Designing an antibody against a bacterial DUF4926 protein

The surface this binder covers on its target, a bacterial DUF4926 domain-containing protein, combines largely nonpolar strands with neighbouring loops of mixed character. The binder is an antibody Fv, with residues numbered sequentially along each chain. All complexes here are computed models, and all outcomes are predictions rather than measurements.

Target sequence: MKYSLLEVVKLQQDLPDFNLQQGDIGAIVEVYSNPYEAYEVEFCDTKGKTISLLTLKPEQLMPFLDT

Starting design: VH: EVQLVESGGGLVQPGRSLRLSCAASGFDTQKVSMHWVRQAPGKGLEWVSGIFLIRGSIGYADSVKGRFIISRDNAKNSLHLQMNSLRVEDTALYYCAKAPDLLEALLDLSSDYGLDVWGQGTTVTVSS VL: QSVLTQPPSVSGAPGQRVTISCTGSSSFNLEDDYVHWYQQLPGTAPKLLIYDDSKRPSGVPDRFSGSKSGTSASLAITGLQAEDEADYYCQSFDDSLNANVFGGGTRLTVL

This is the structural model for those sequences.
Amino acid sequence: MKYSLLEVVKLQQDLPDFNLQQGDIGAIVEVYSNPYEAYEVEFCDTKGKTISLLTLKPEQLMPFLDT
Amino acid sequence: EVQLVESGGGLVQPGRSLRLSCAASGFDTQKVSMHWVRQAPGKGLEWVSGIFLIRGSIGYADSVKGRFIISRDNAKNSLHLQMNSLRVEDTALYYCAKAPDLLEALLDLSSDYGLDVWGQGTTVTVSS
Amino acid sequence: QSVLTQPPSVSGAPGQRVTISCTGSSSFNLEDDYVHWYQQLPGTAPKLLIYDDSKRPSGVPDRFSGSKSGTSASLAITGLQAEDEADYYCQSFDDSLNANVFGGGTRLTVL
């Protein structure tokens, strides 16, 4: 699995239907492996309010820190 | 243990520059939103600038826009404030402060701008 | 002038209840934004007292409470004690300015 439960990640692409854009920050709250690798990601604004809770593929995400 | 220690304050003439530093320990500054807040003698708190991680943005109070530059030094785990074109009204005690850890904020659906740890401040006096 | 309005001072006798208000303006009304409260004892740095309208950090006594209704937030202190004498600030975030905002502060005097 590329990402772990409770890992902070960034969105790799814009998702305007969900009011999200590339670089928006989220936390992985569920990890799925069957039938393929996927992640439940919660995205919040700077006020701590949920923007969206989405199931995303690893290629739609990037690490929060580029180290 | 979580600590913030400010330094770099002093007495300077109007129009000069000063650079403030905030050394952080007990947490990774890359994972928290961090801010400068000032308090003029006998006055209330005034937010100066901040790095907001959830949206990846930097903010400045109108009174300092174009003159002050906030930055983070990842290698030193520190926050900085470059203060240019200083004015008498910039005279204040300057605090460094942090928001809760980013993961905690996201999981609790909490705000990214509550300031849970503060330093003791560094004094800046701008006088002729 | 501060975007958030607080009374300049409040007072109460030991054991009594006091409240401190924090009111937004027409341009920033607090409706969608969390409010935080800070206590500043004389000669010290501010301390987070209440966050996200009504939550208490660990170590803050339950006689401190926060609430928000419409455009106004309130800090309540019950069982007033001498050590509660301090300045109290509310704080929120103005999304249109991408900026934190503080209230002007309230000096609490314990009689």

At the start, heavy-chain CDR-H3 lays L102, L103, L106, L107 and L109 across target L6, V8, G26, A27, C44, T50 and F64. Heavy-chain Q30 in CDR-H1 meets target L65, and heavy-chain I54 and R55 in CDR-H2 meet target T46. In CDR-L1, light-chain D33 forms a salt bridge with target K47, and light-chain Y34 rests against the same lysine.

In round 1, how do heavy-chain F52I, L103I and L107M alter the interaction with the target? They are predicted to diminish it, so the starting design remains the running best. Both leucines lie against target L6, and heavy-chain L103 also reaches target V8, while heavy-chain F52 has no lasting contact. The variant cannot be placed reliably on the target, and no single change can be blamed.

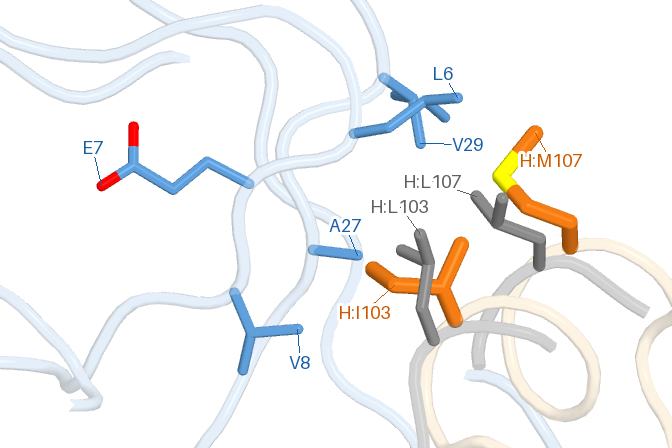
Heavy-chain L103I and L107M near target L6, V8 and A27, with old side chains gray, new ones orange and target residues blue. In every panel, a dashed line is a polar contact in that particular model; only those that persist from model to model count as bonds in the text.

Do heavy-chain L53N, I54H and L109I with light-chain Y34R improve binding, or are they a liability? They are a predicted liability and are dropped. Heavy-chain L53 grazes target I25 and F64, while the other original residues meet target T46, T50 and K47, respectively. No dependable complex emerges. Making CDR-H2 more polar may cost nonpolar contact, though this round does not isolate that effect.

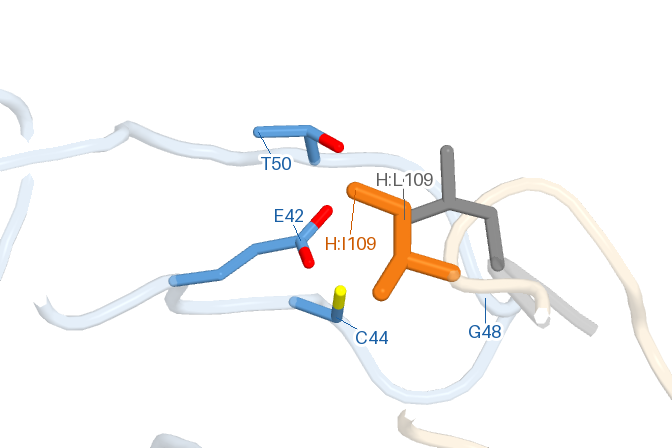
Heavy-chain L109I, overlaid on the earlier design's pose, near target E42, C44 and T50.

Which binds more strongly, the running best or a variant with heavy-chain Q30R, I54L, A105V and L106I? The variant is predicted to be stronger and becomes the running best. Heavy-chain L54 adds target I25 and C44 to its position's contact with T46, and heavy-chain I106 adds target I25 to V8, G26, A27 and C44. Heavy-chain R30 stays on target L65 and heavy-chain V105 brushes target G48, although heavy-chain L107 leaves target L6. Fuller packing on the strands may explain the gain, but the credit belongs to the group.

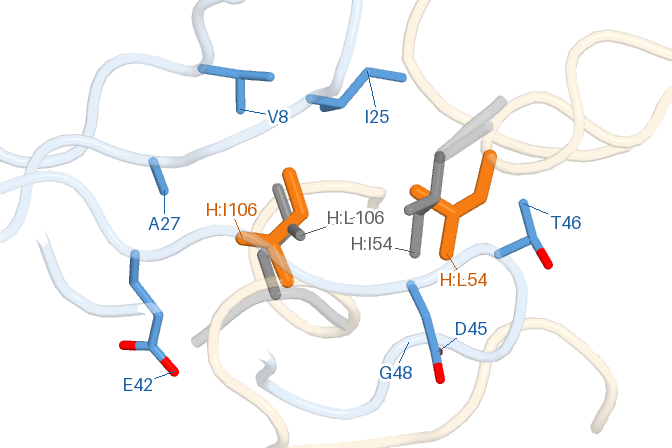
Heavy-chain L106I and I54L near target V8, I25, A27 and T46.

Would heavy-chain L54F help or hurt the interaction? It hurts in the model, so leucine stays. Phenylalanine keeps target C44 and T46 but loses I25. Heavy-chain L103 also leaves target L6, and heavy-chain Y113 loses its hydrogen bond to the target T46 backbone. New contacts do not compensate: heavy-chain R55 reaches target Q21 and forms a salt bridge with target D24, and heavy-chain L102 gains target V8. The bulky ring may shift how the binder sits.

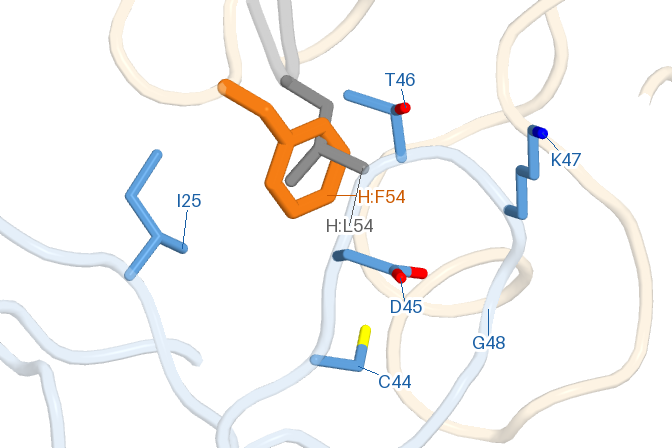
Heavy-chain L54F near target I25, C44 and T46.

What does heavy-chain I106M do to the interaction? It weakens predicted binding, and isoleucine is retained. Isoleucine sits against target V8, I25, G26, A27 and C44, whereas the methionine variant has no trustworthy placement. A compact, branched side chain probably fits these strands better than a longer, flexible one.

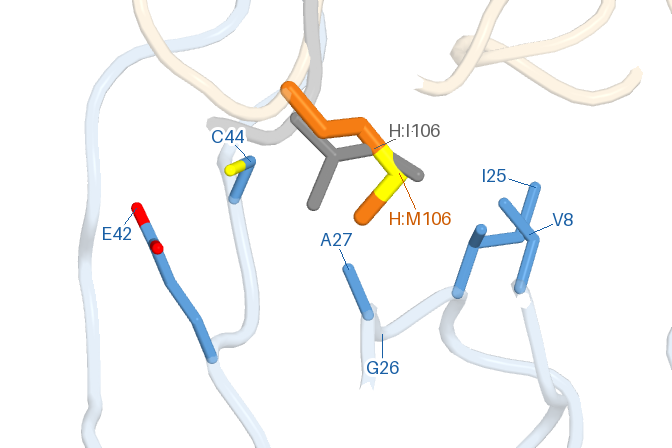
Heavy-chain I106M near target V8, I25, G26, A27 and C44.

Are heavy-chain L103M and Y113V with light-chain D32T an improvement or a liability? They are a liability in the prediction and are set aside. In the running best, heavy-chain L103 covers target L6 and V8, heavy-chain Y113 bonds to the target T46 backbone, and light-chain D32 skims target K47. Valine has no side-chain group for hydrogen bonding, but the variant's position is too uncertain to show which change matters.

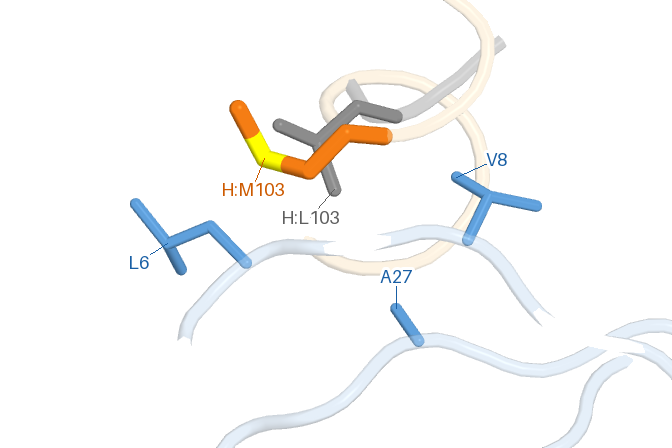
Heavy-chain L103M near target L6, V8 and A27.

How does heavy-chain L54E rank against the running best? The running best is predicted to bind far more strongly and is kept. Leucine nestles against target I25, C44 and T46, while the glutamate variant yields no reliable complex. Burying a negative charge on this largely nonpolar patch, close to target D45, is probably costly.

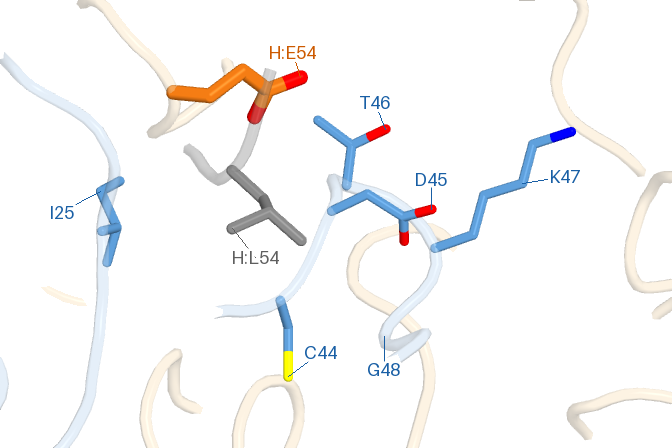
Heavy-chain L54E near target I25, C44, D45 and T46.

In round 8, would heavy-chain K31R help or hurt? It helps predicted binding and is carried forward. Lysine contacts target L65 alone, whereas arginine spans target F64 and L65, and heavy-chain L102 picks up target I25. The charge is unchanged, so the benefit may come from arginine's longer reach and broad, flat end.

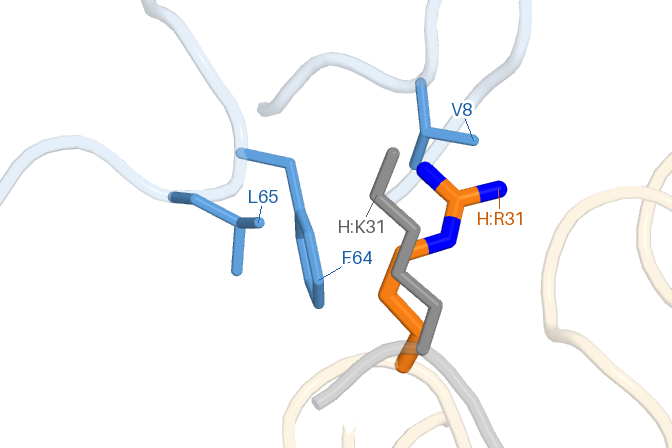
Heavy-chain K31R near target V8, F64 and L65.

How is the interaction altered by heavy-chain L54Q and Y113E with light-chain D33I? The computed interaction is diminished, and the running best stands. Leucine at this stage lies against target C44 and T46; glutamine keeps T46 and hydrogen bonds to the backbone of target C44 and D45. However, heavy-chain E113 gives up the bond to target T46 and only grazes K47, and light-chain I33 loses the salt bridge to that lysine. The new hydrogen bonds apparently fail to repay the combined losses.

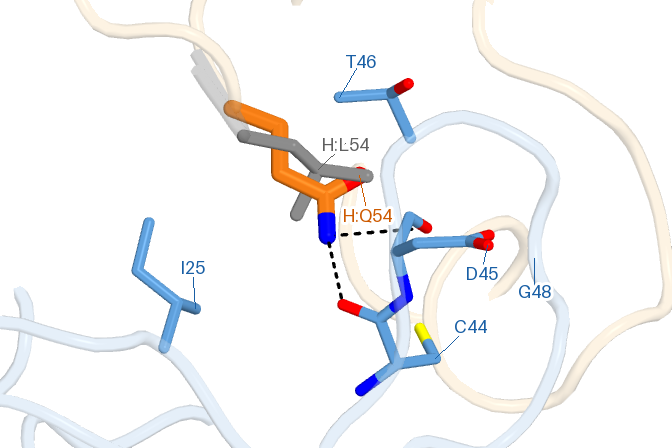
Heavy-chain L54Q near target C44, D45 and T46.

Do heavy-chain D108E and S111I with light-chain D32E and D95N improve binding or impair it? They are predicted to impair it and are discarded. Light-chain E32 turns a faint contact with target K47 into a hydrogen bond through its own backbone. Meanwhile, heavy-chain position 108 loses its slight touch on target G48, and heavy-chain 111 and light-chain 95 lose theirs on target K47. Heavy-chain I106 also slips off target V8, which may contribute.

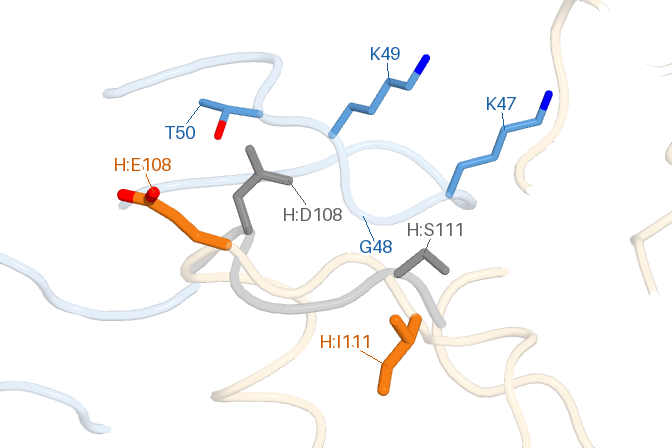
Heavy-chain S111I and D108E near target K47, G48 and T50.

Which holds the target more strongly, a variant with heavy-chain L53H, L102F and Y113F or the running best? The running best does, by a large predicted margin, and it stays. Heavy-chain L53 brushes target I25, and heavy-chain L102 lies against target I25 and F64. The variant finds no convincing placement. Its new rings could crowd that area, and heavy-chain F113 lacks the hydroxyl that presumably bonds to target T46, but these effects cannot be separated.

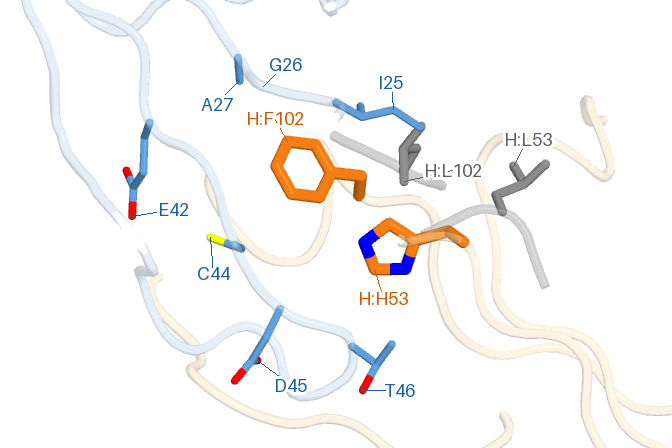
Heavy-chain L102F and L53H near target I25, G26, A27 and C44.

Would heavy-chain R31Y, V105T and Y113M with light-chain D33F help or hurt? They hurt modelled binding greatly, and none is kept. The original residues supply, in order, packing on target F64 and L65, a glancing contact with G48, the backbone bond to T46 and the salt bridge to K47. The new contacts cannot be read with confidence, but removing both polar links at once is a plausible cost.

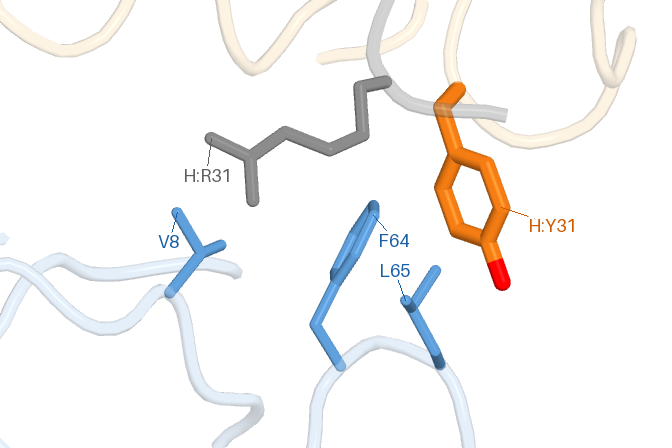
Heavy-chain R31Y near target V8, F64 and L65.

What effect does heavy-chain D112P have on the interaction? It is predicted to enhance it, giving a new running best. Aspartate has no stable contact, whereas proline rests against target K47, and heavy-chain I106 gains target E42. Proline may offer a nonpolar face to the lysine's hydrocarbon stem while steadying CDR-H3.

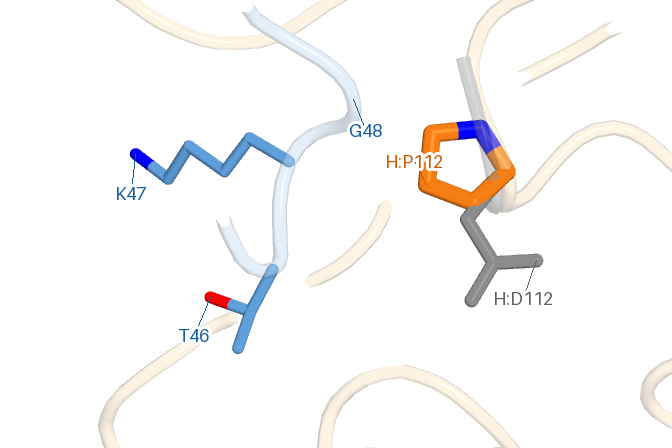
Heavy-chain D112P near target T46, K47 and G48.

Does heavy-chain S110I improve binding, or is it a liability? It is a predicted liability, so serine remains in the running best. Neither side chain makes sustained contact with the target. Heavy-chain Y113 even gains packing against target T46, so the contacts do not explain the decline.

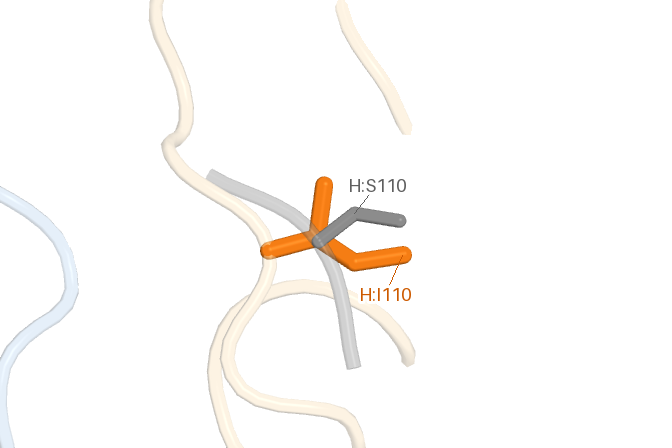
Heavy-chain S110I, with no target residue close enough to be drawn.

Where does heavy-chain V105I rank beside the running best? They look about equivalent in predicted binding, and valine stays. Both side chains only skim target G48, suggesting that the extra carbon finds little to pack against at this edge of the interface.

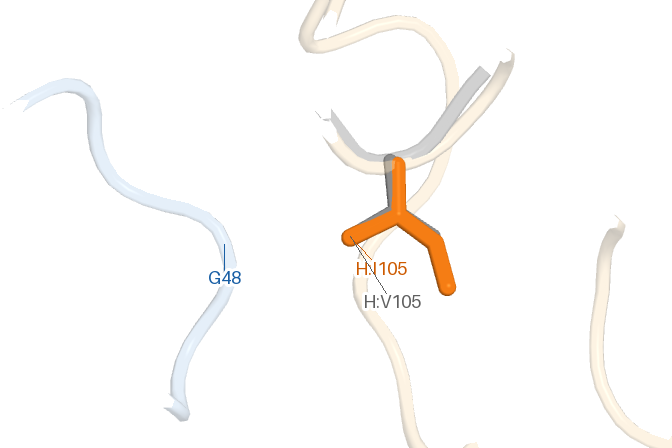
Heavy-chain V105I near target G48.

Would heavy-chain D108G help or hurt the interaction with the target? It helps in the model and joins the running best. Aspartate makes only marginal contact with target G48, and glycine makes none that persists, so contacts do not account for the gain. Added backbone freedom or the removal of an unpaired charge might.

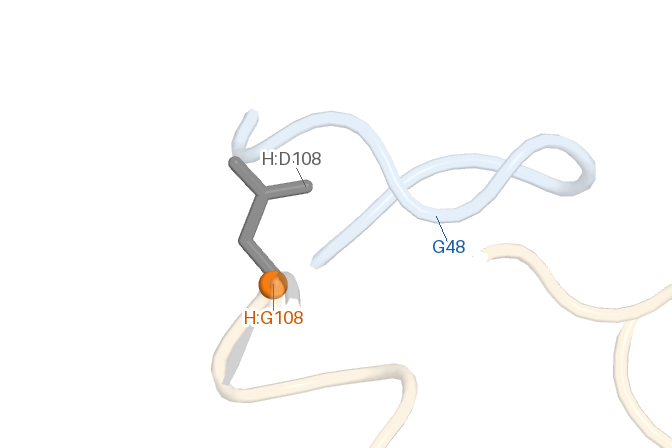
Heavy-chain D108G near target G48.

How do heavy-chain L102I, S110I and L115I alter the interaction? Together they enhance predicted binding and are carried forward. Heavy-chain I102 keeps target F64 and trades I25 for V8, while heavy-chain positions 110 and 115 still lack lasting contacts. Heavy-chain L53 gains packing on target F64 and heavy-chain Y113 on target T46, although heavy-chain R31 leaves target L65. Heavy-chain S110I is unfavorable alone in round 14, so it may be either a passenger here or useful only in this setting.

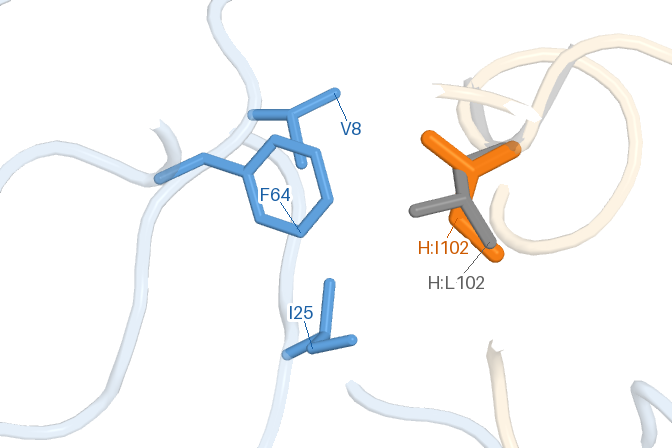
Heavy-chain L102I near target V8, I25 and F64.

The round 17 design is the overall best, with a confidently modelled interface and far better predicted binding than the start. It carries heavy-chain Q30R, K31R, I54L, L102I, A105V, L106I, D108G, S110I, D112P and L115I, and its light chain is unchanged.

Final design: VH: EVQLVESGGGLVQPGRSLRLSCAASGFDTRRVSMHWVRQAPGKGLEWVSGIFLLRGSIGYADSVKGRFIISRDNAKNSLHLQMNSLRVEDTALYYCAKAPDILEVILGLISPYGIDVWGQGTTVTVSS VL: QSVLTQPPSVSGAPGQRVTISCTGSSSFNLEDDYVHWYQQLPGTAPKLLIYDDSKRPSGVPDRFSGSKSGTSASLAITGLQAEDEADYYCQSFDDSLNANVFGGGTRLTVL

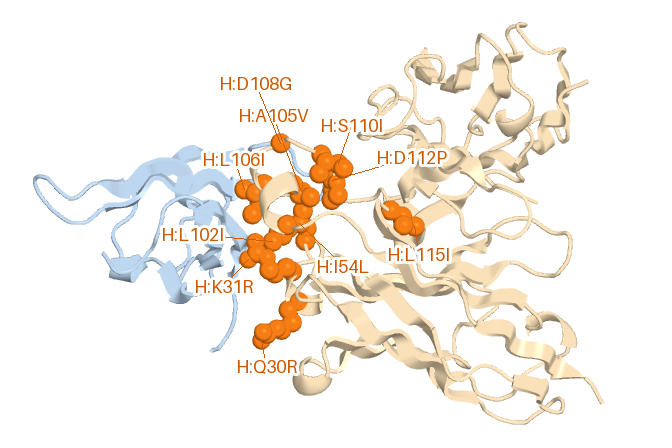
The whole final complex, with the target pale blue, the binder pale orange and side chains that differ from the start as orange spheres.

Against this target, the predictions favor branched, nonpolar side chains at the center of the interface. Heavy-chain I106 covers target I25, G26, A27, E42 and C44, heavy-chain L54 meets target C44 and T46, and heavy-chain L53, I102 and L103 between them cover target L6, V8 and F64. Beside target F64 and L65, arginine is preferred to lysine at heavy-chain 31, although heavy-chain R30 holds the L65 contact in the final design.

Along the target's T46 and K47 loop, the favored design has proline at heavy-chain 112 and retains heavy-chain R55, a hydrogen-bonding tyrosine at heavy-chain 113 and a salt-bridging aspartate at light-chain 33. Support for the last two is indirect, since they are only ever replaced alongside other changes. Glycine is favored at heavy-chain 108 despite having no steady partner.

The predictions argue against phenylalanine and especially glutamate at heavy-chain 54, and against methionine at heavy-chain 106. They also discourage accepting a new hydrogen bond or salt bridge at the expense of the nonpolar packing or the existing links to target T46 and K47.